Q: The target is the S1 motif domain-containing protein from Hymenobacter: MVVAPACRDARMLTVGPECNVRATVRDLTALDGCGFVLELPNGVRLSPDAQVWEGFTPYEGQQVMIRFQEINRSTTCQVGRPVHISCITEIQPTSGQY

The starting nanobody, numbered sequentially along its chain, is: QVQLVESGGGLVQVGGSLRLSCVVSGSISNLGFMGWYRQAPGKRREMVADISSSGNTEYAGSVKGRFTISRDNAKKTSYLQMNNVKPEDTGVYYCRLLGEGDYWGQGTQVTVSS

A: All structures and binding effects here are computed, not measured.

Q: In the first trial, binder Asp50 has a salt bridge to target Arg81, and Gly99 a backbone hydrogen bond to target Phe68. How would binding shift with D50Q/G99W?

A: It would probably weaken sharply, and no reliable pose emerges. Glutamine lacks the charge that pairs with arginine, and tryptophan may crowd the close backbone approach.

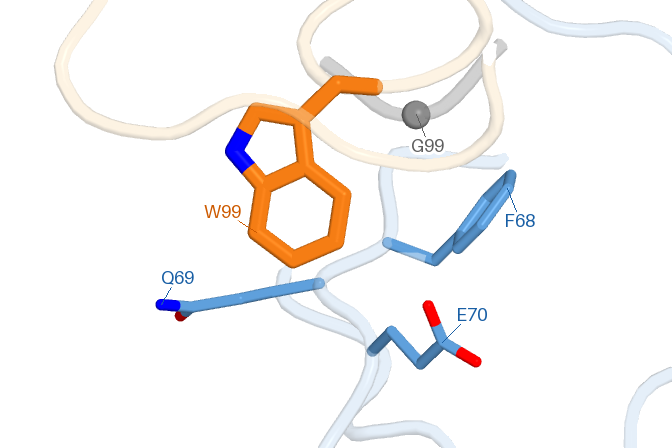
G99W overlaid on the earlier pose near target Phe68, Gln69 and Glu70, with the old side chain gray, the new orange and target residues blue. The close-ups each come from a single predicted structure, whose polar contacts are dashed; the text counts only contacts that most of the models share.

Q: Binder Asn30 grazes target Gln69, while Glu100 forms a salt bridge with target Arg67. Would N30H/E100G tighten or loosen the grip?

A: Loosen it, the prediction says, leaving the pose uncertain. Glycine may give up the salt bridge without offering a replacement.

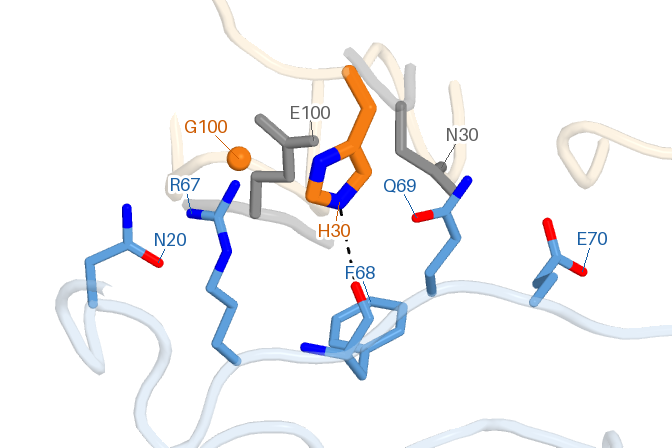
E100G and N30H near target Asn20, Arg67 and Phe68.

Q: Binder Leu98 rests on target Leu40, and Glu100 still pairs with Arg67. Would L98I/E100N hurt the grip?

A: No, it is predicted to improve it, and this becomes the reference. Ile98 nestles against target Val21, Leu40, Pro41, Asn42 and Phe68, while Asn100 only brushes Asn20 and Arg67. Binder Asn30 and Gly101 gain hydrogen bonds to target Phe68 and Asn20 respectively, as Ser52 and Gly99 lose theirs. Broader packing on this largely hydrophobic patch may outweigh the lost salt bridge.

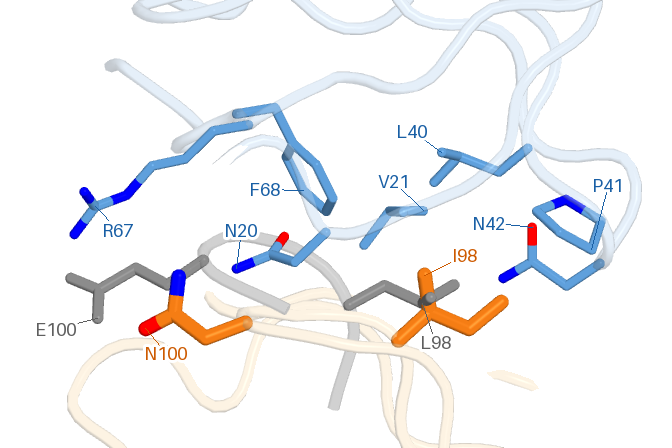
L98I and E100N near target Val21, Leu40, Pro41 and Arg67.

Q: Binder Ser54 lightly touches target Glu70, and Asp102 skims target Asn20 and Pro41. S54A/D102S would impair recognition. True?

A: True, predicted recognition falls steeply, with no dependable pose. Such faint contacts do not explain the loss.

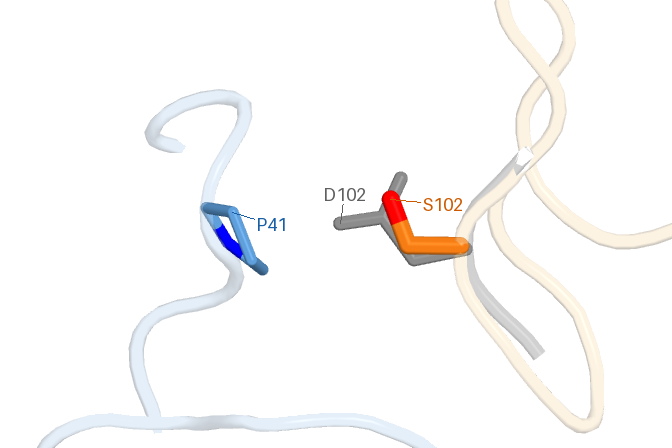
D102S overlaid on the earlier pose beside target Pro41.

Q: Binder Asn30 hydrogen-bonds to target Phe68's backbone, Ile98 fills the patch around target Leu40, and Asn100 brushes target Asn20 and Arg67. What would N30D/I98L/N100D do to binding?

A: It would likely weaken greatly. Asp100 bonds to Asn20 and restores the Arg67 salt bridge, but Leu98 misses Val21 and Phe68, and binder positions 30 and 101 lose their hydrogen bonds. The charge pair seems unable to repay those losses.

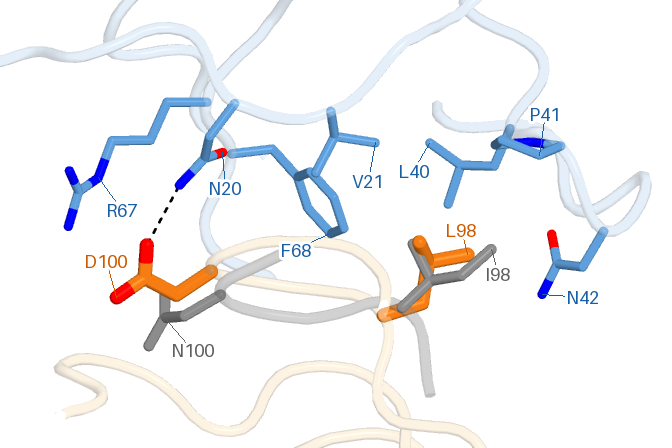
I98L and N100D near target Asn20, Val21, Arg67 and Phe68.

Q: Binder Glu58 is only just in reach of target Arg81, Gly99 of target Asn20, Val21 and Phe68, and Asn100 of Asn20 and Arg67. Would E58H/G99S/N100F tighten or loosen the hold?

A: Tighten it, in the model, making this the reference. The pose shifts. His58 hydrogen-bonds to target Glu70 and lies against Arg81, Ser99 pairs backbones with target Arg22, and Phe100 covers target Met65 and Ile91. Binder Leu31 and Tyr37 gain hydrogen bonds, Asn30 loses its own, and Phe33 trades target Val44 and Leu46 for Val21. Firmer contacts at all three mutated sites may share the credit.

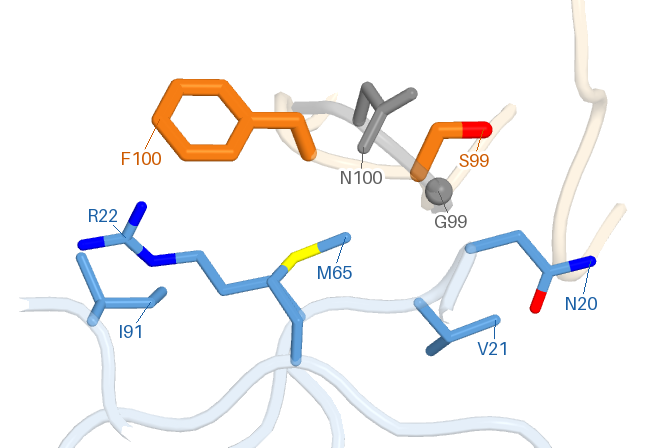
N100F and G99S near target Arg22, Met65 and Ile91, with the old binder overlaid on the new pose.

Q: Binder Asn56 hydrogen-bonds to target Glu70's backbone, and His58 also bonds to that residue. Would N56S/H58L hurt the grip?

A: Yes, predicted binding drops severely, without a trustworthy pose. Serine may be too short, and leucine's side chain cannot hydrogen-bond.

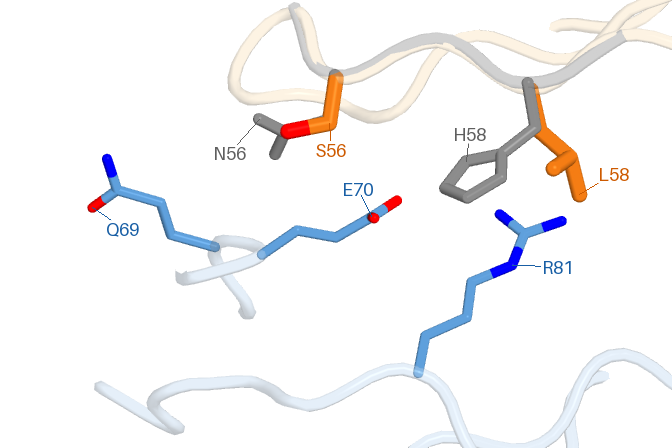
H58L and N56S overlaid on the earlier pose near target Glu70 and Arg81.

Q: Binder Arg96 leans on target Asn42, and Asp102 on target Pro41. R96H/D102M would impair recognition. True?

A: True, and heavily, by the prediction; no clear pose forms. Removing both charges might disturb the binder loop that meets these residues.

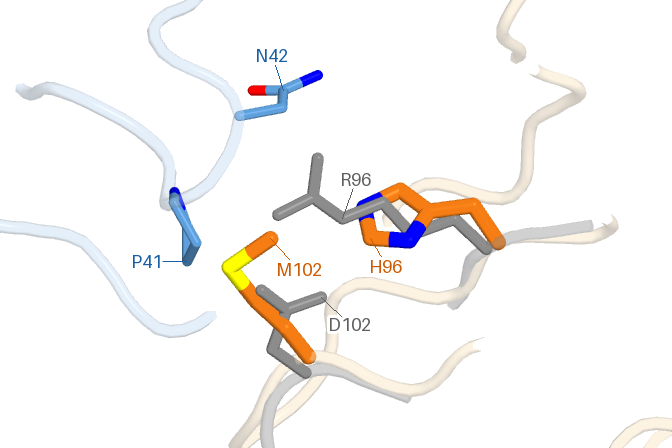
D102M and R96H overlaid on the earlier pose near target Pro41 and Asn42.

Q: Binder Phe33 sits on target Val21, Leu40 and Phe68, and Phe100 on target Met65 and Ile91. How would binding respond to F33M/F100S?

A: It would probably be much weaker, with the pose unresolved. Both rings disappear, and flexible methionine may replace a flat packing surface poorly.

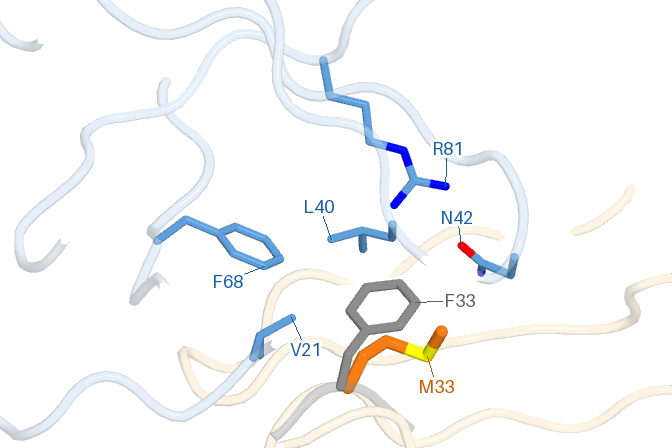
F33M overlaid on the earlier pose near target Val21, Leu40 and Phe68.

Q: Binder Asn30 lies against target Asn20, Asp50 pairs with target Arg81, and Asn56 bonds to target Glu70. Would N30S/D50Q/N56K tighten or loosen the grip?

A: Loosen it a great deal, as modelled. The binder docks differently: Gln50 meets target Tyr59 and Glu60, Ser30 grazes target Ala30, and Lys56 finds no lasting partner. The polar links to Arg81 and Glu70 may have helped fix the orientation.

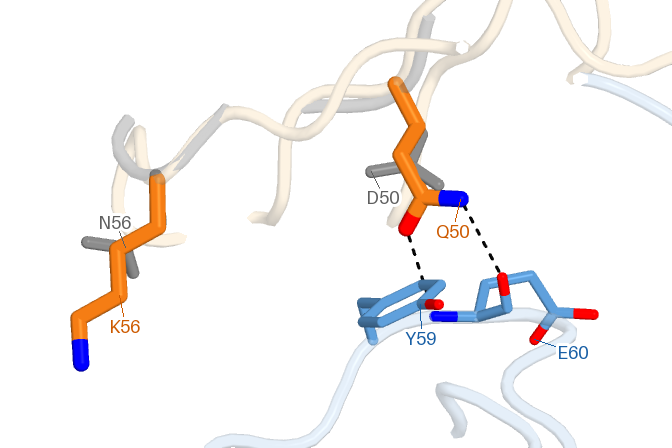
D50Q and N56K with target Tyr59 and Glu60, the old binder overlaid on the new pose.

Q: Alongside binder Asp50's salt bridge, Ser52 rests on target Phe68. Would D50F/S52I hurt the hold?

A: Yes, it is expected to weaken drastically, and no convincing pose appears. Larger hydrophobic side chains could crowd this spot while leaving target Arg81 unpaired.

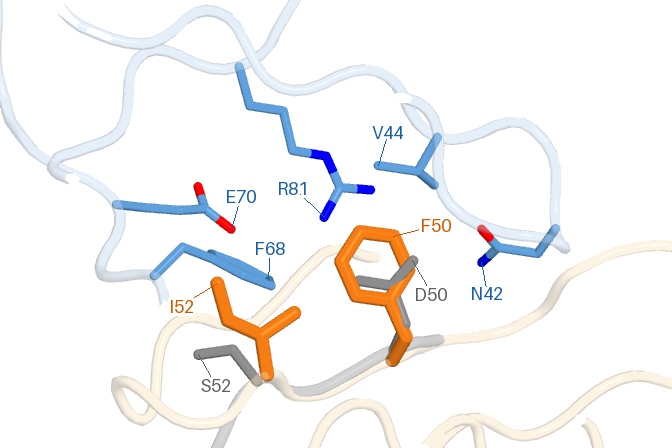
D50F and S52I overlaid on the earlier pose near target Phe68 and Arg81.

Q: Binder Asn30 contacts target Asn20, His58 target Glu70 and Arg81, and Phe100 target Met65 and Ile91. N30S/H58V/F100L would impair recognition. True?

A: True, computed recognition is far poorer and the placement uncertain. Valine, like leucine before it, cannot supply histidine's hydrogen bond, though the other mutations may contribute.

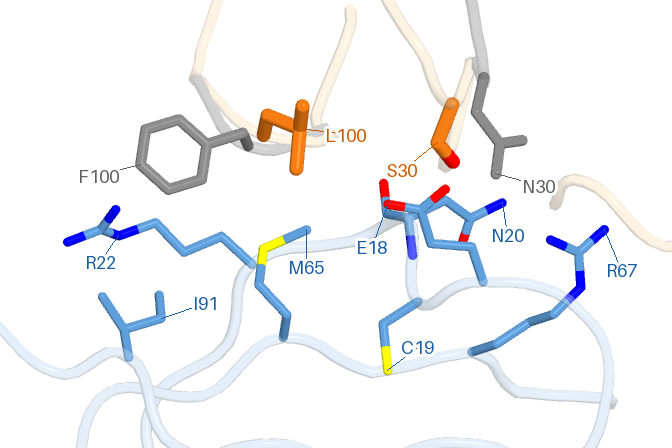
F100L and N30S overlaid on the earlier pose near target Asn20, Met65 and Ile91.

Q: Binder Asp50 holds target Arg81, Ile98 meets target Pro41 and Asn42, and Ser99 pairs backbones with target Arg22. How would binding shift with D50T/I98Y/S99Q?

A: It would likely fall a long way, with no settled pose. The charge pair goes, and bulkier residues at 98 and 99 may push the backbones apart.

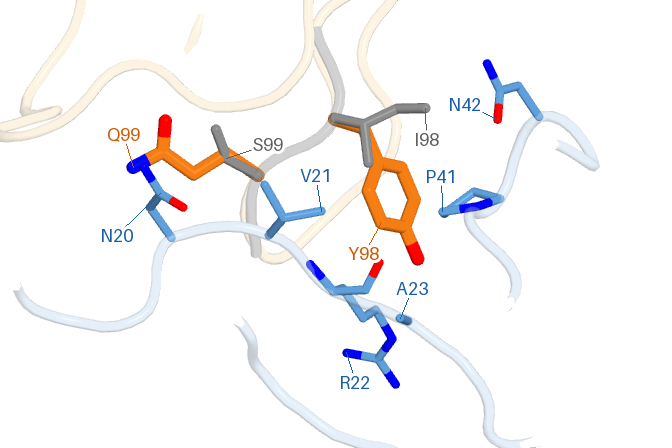
I98Y and S99Q overlaid on the earlier pose near target Arg22, Pro41 and Asn42.

Q: Binder Leu31's backbone bonds to target Asn20, Phe33 covers the patch around target Leu40, and Ser54 bonds to target Phe68's backbone. Is the grip tighter or looser with L31I/F33L/S54H?

A: Much looser, according to the prediction, which finds no credible pose. Leucine may underfill the ring's space, and histidine may be too large at 54.

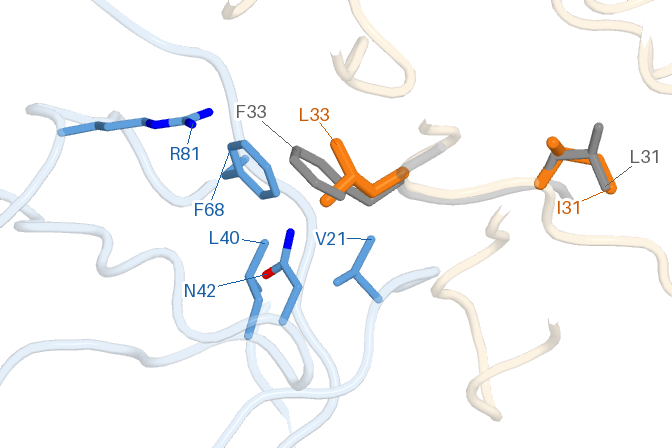
F33L and L31I overlaid on the earlier pose near target Val21, Leu40 and Phe68.

Q: Binder Asn30 touches target Asn20, Met34 has no stable target contact, and Phe100 lies on target Met65 and Ile91. Would N30D/M34I/F100N hurt the grip?

A: No, it should improve in the model, and this becomes the reference. Asp30 hydrogen-bonds to Asn20 and forms a salt bridge with target Arg67. Ile34 stays off the target, and Asn100 keeps only Met65. Binder Phe33 loses target Val21, and Ser54 its hydrogen bond. The new charge pair plausibly helps; when N30D appeared earlier, with other partners and in another pose, it made no such bridge.

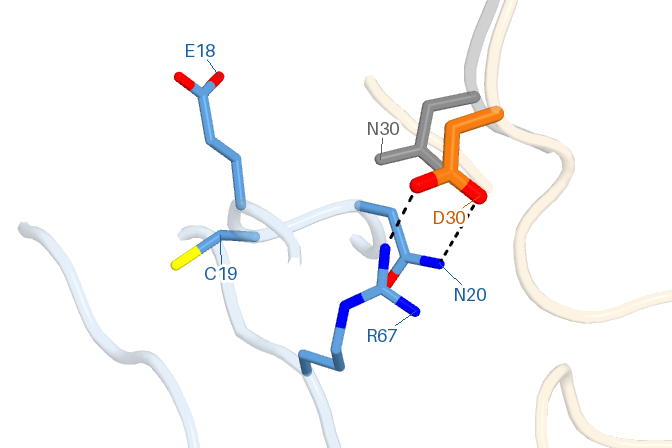
N30D near target Asn20 and Arg67.

Q: Binder Asp50, Asn56 and His58 together engage target Arg81 and Glu70. D50L/N56Y/H58K would impair recognition. True?

A: True, the predicted loss is large, with no reliable pose. Lysine could in principle pair with Glu70, but removing an acid and adding a base beside Arg81 probably costs more.

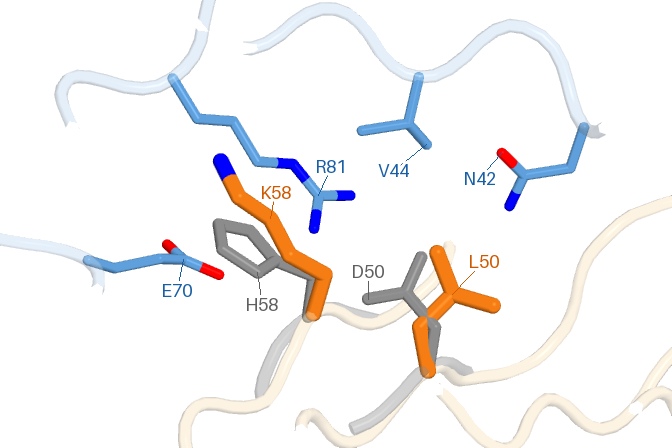
H58K and D50L overlaid on the earlier pose near target Glu70 and Arg81.

Q: Binder Phe33 presses on target Leu40 and Phe68, Arg96 on target Asn42, and Ser99 bonds to target Arg22. What happens to binding with F33I/R96L/S99M?

A: It would probably weaken greatly, and the pose is doubtful. Hydrophobicity alone may not replace the ring at 33, though changes at 96 and 99 have also featured in earlier losses.

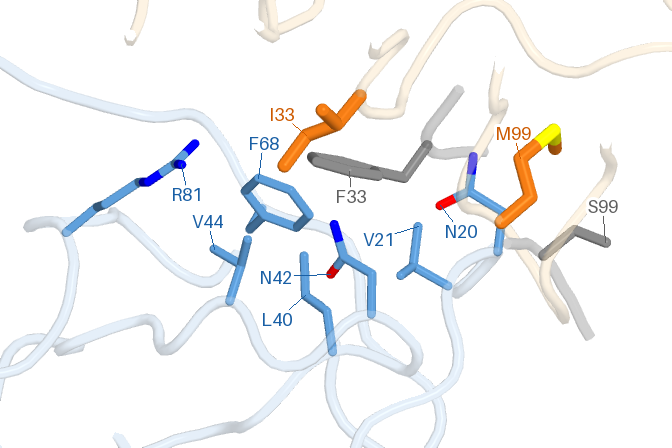
F33I and S99M near target Val21, Leu40 and Phe68.

Q: Binder Phe33 and Asp50 keep those same partners, while Ser53 skims target Asn20, Arg67 and Phe68. Would F33A/D50S/S53Y tighten or loosen the hold?

A: Loosen it drastically, the computation suggests, with no firm pose. Ring packing and the Arg81 salt bridge go together, and tyrosine apparently cannot compensate.

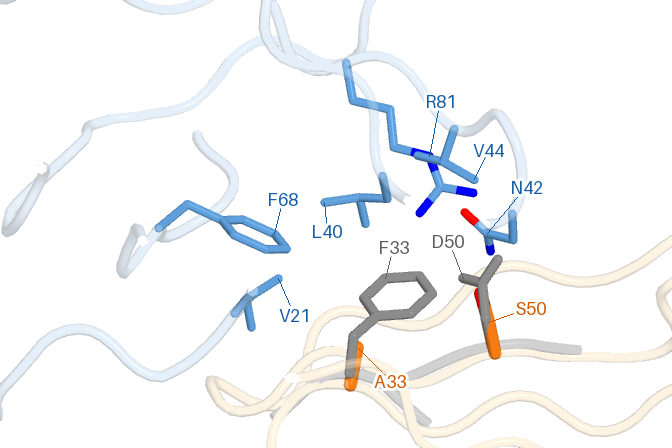
F33A and D50S overlaid on the earlier pose near target Leu40, Phe68 and Arg81.

Q: Binder Leu31 bonds through its backbone to target Asn20, and Gly32 brushes target Asn20 and Val21. Would L31F/G32A hurt the grip?

A: No, predicted binding holds about steady, and the reference stays. Phe31 has no lasting contact, and Ala32 touches as lightly as glycine. Binder Ser54 and Asn100 gain hydrogen bonds to the backbones of target Glu70 and Asn20 respectively, but lose out elsewhere is the packing of binder His58 on Glu70 and Asn100 on Met65. These changes may cancel.

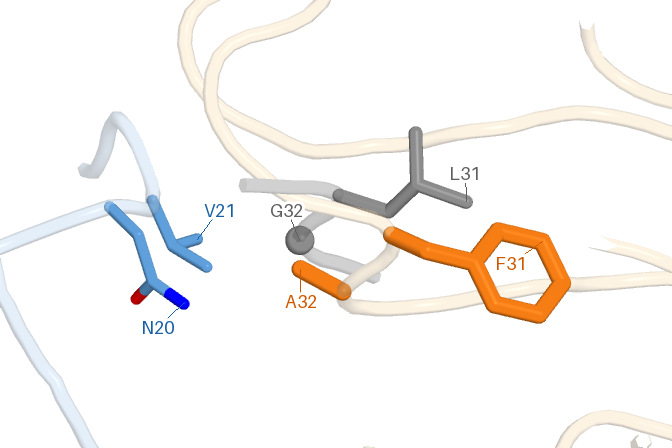
G32A and L31F near target Asn20 and Val21.

Q: Which design is best overall?

A: The one carrying N30D/M34I/E58H/L98I/G99S/E100N relative to the start. It is predicted to bind far better, with moderate confidence in its interface: QVQLVESGGGLVQVGGSLRLSCVVSGSISDLGFIGWYRQAPGKRREMVADISSSGNTHYAGSVKGRFTISRDNAKKTSYLQMNNVKPEDTGVYYCRLISNGDYWGQGTQVTVSS

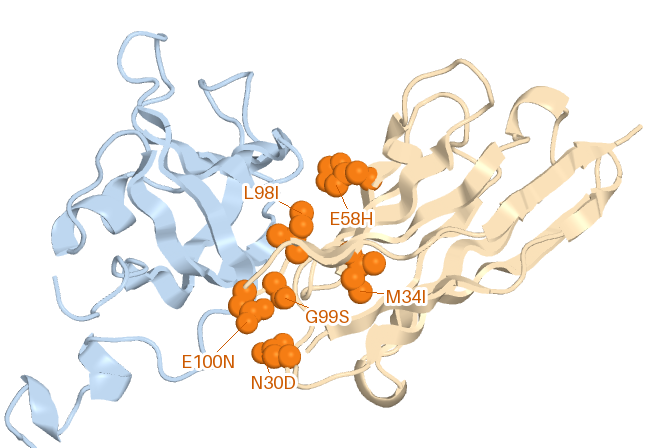
The final complex, with the target pale blue, the binder pale orange and side chains that differ from the start as orange spheres.

Q: What does this target want from a binder?

A: The predictions favor an aromatic ring at binder position 33 against target Leu40 and Phe68, an acid at 50 for target Arg81, and histidine at 58 for target Glu70. In this pose they also favor an acid at 30 for target Arg67 and Asn20, isoleucine at 98 against target Pro41 and Asn42, and a small residue at 99, whose backbone meets target Arg22. Position 100 depends on context, with asparagine and phenylalanine both appearing in improved designs, while 31 and 32 tolerate some change.

They disfavor neutralizing binder Asp50, removing the ring at 33, aliphatic residues at 58, bulk at 99, and replacing Asn56, Arg96 or Asp102. Every trial combines mutations, so each of these preferences remains an inference.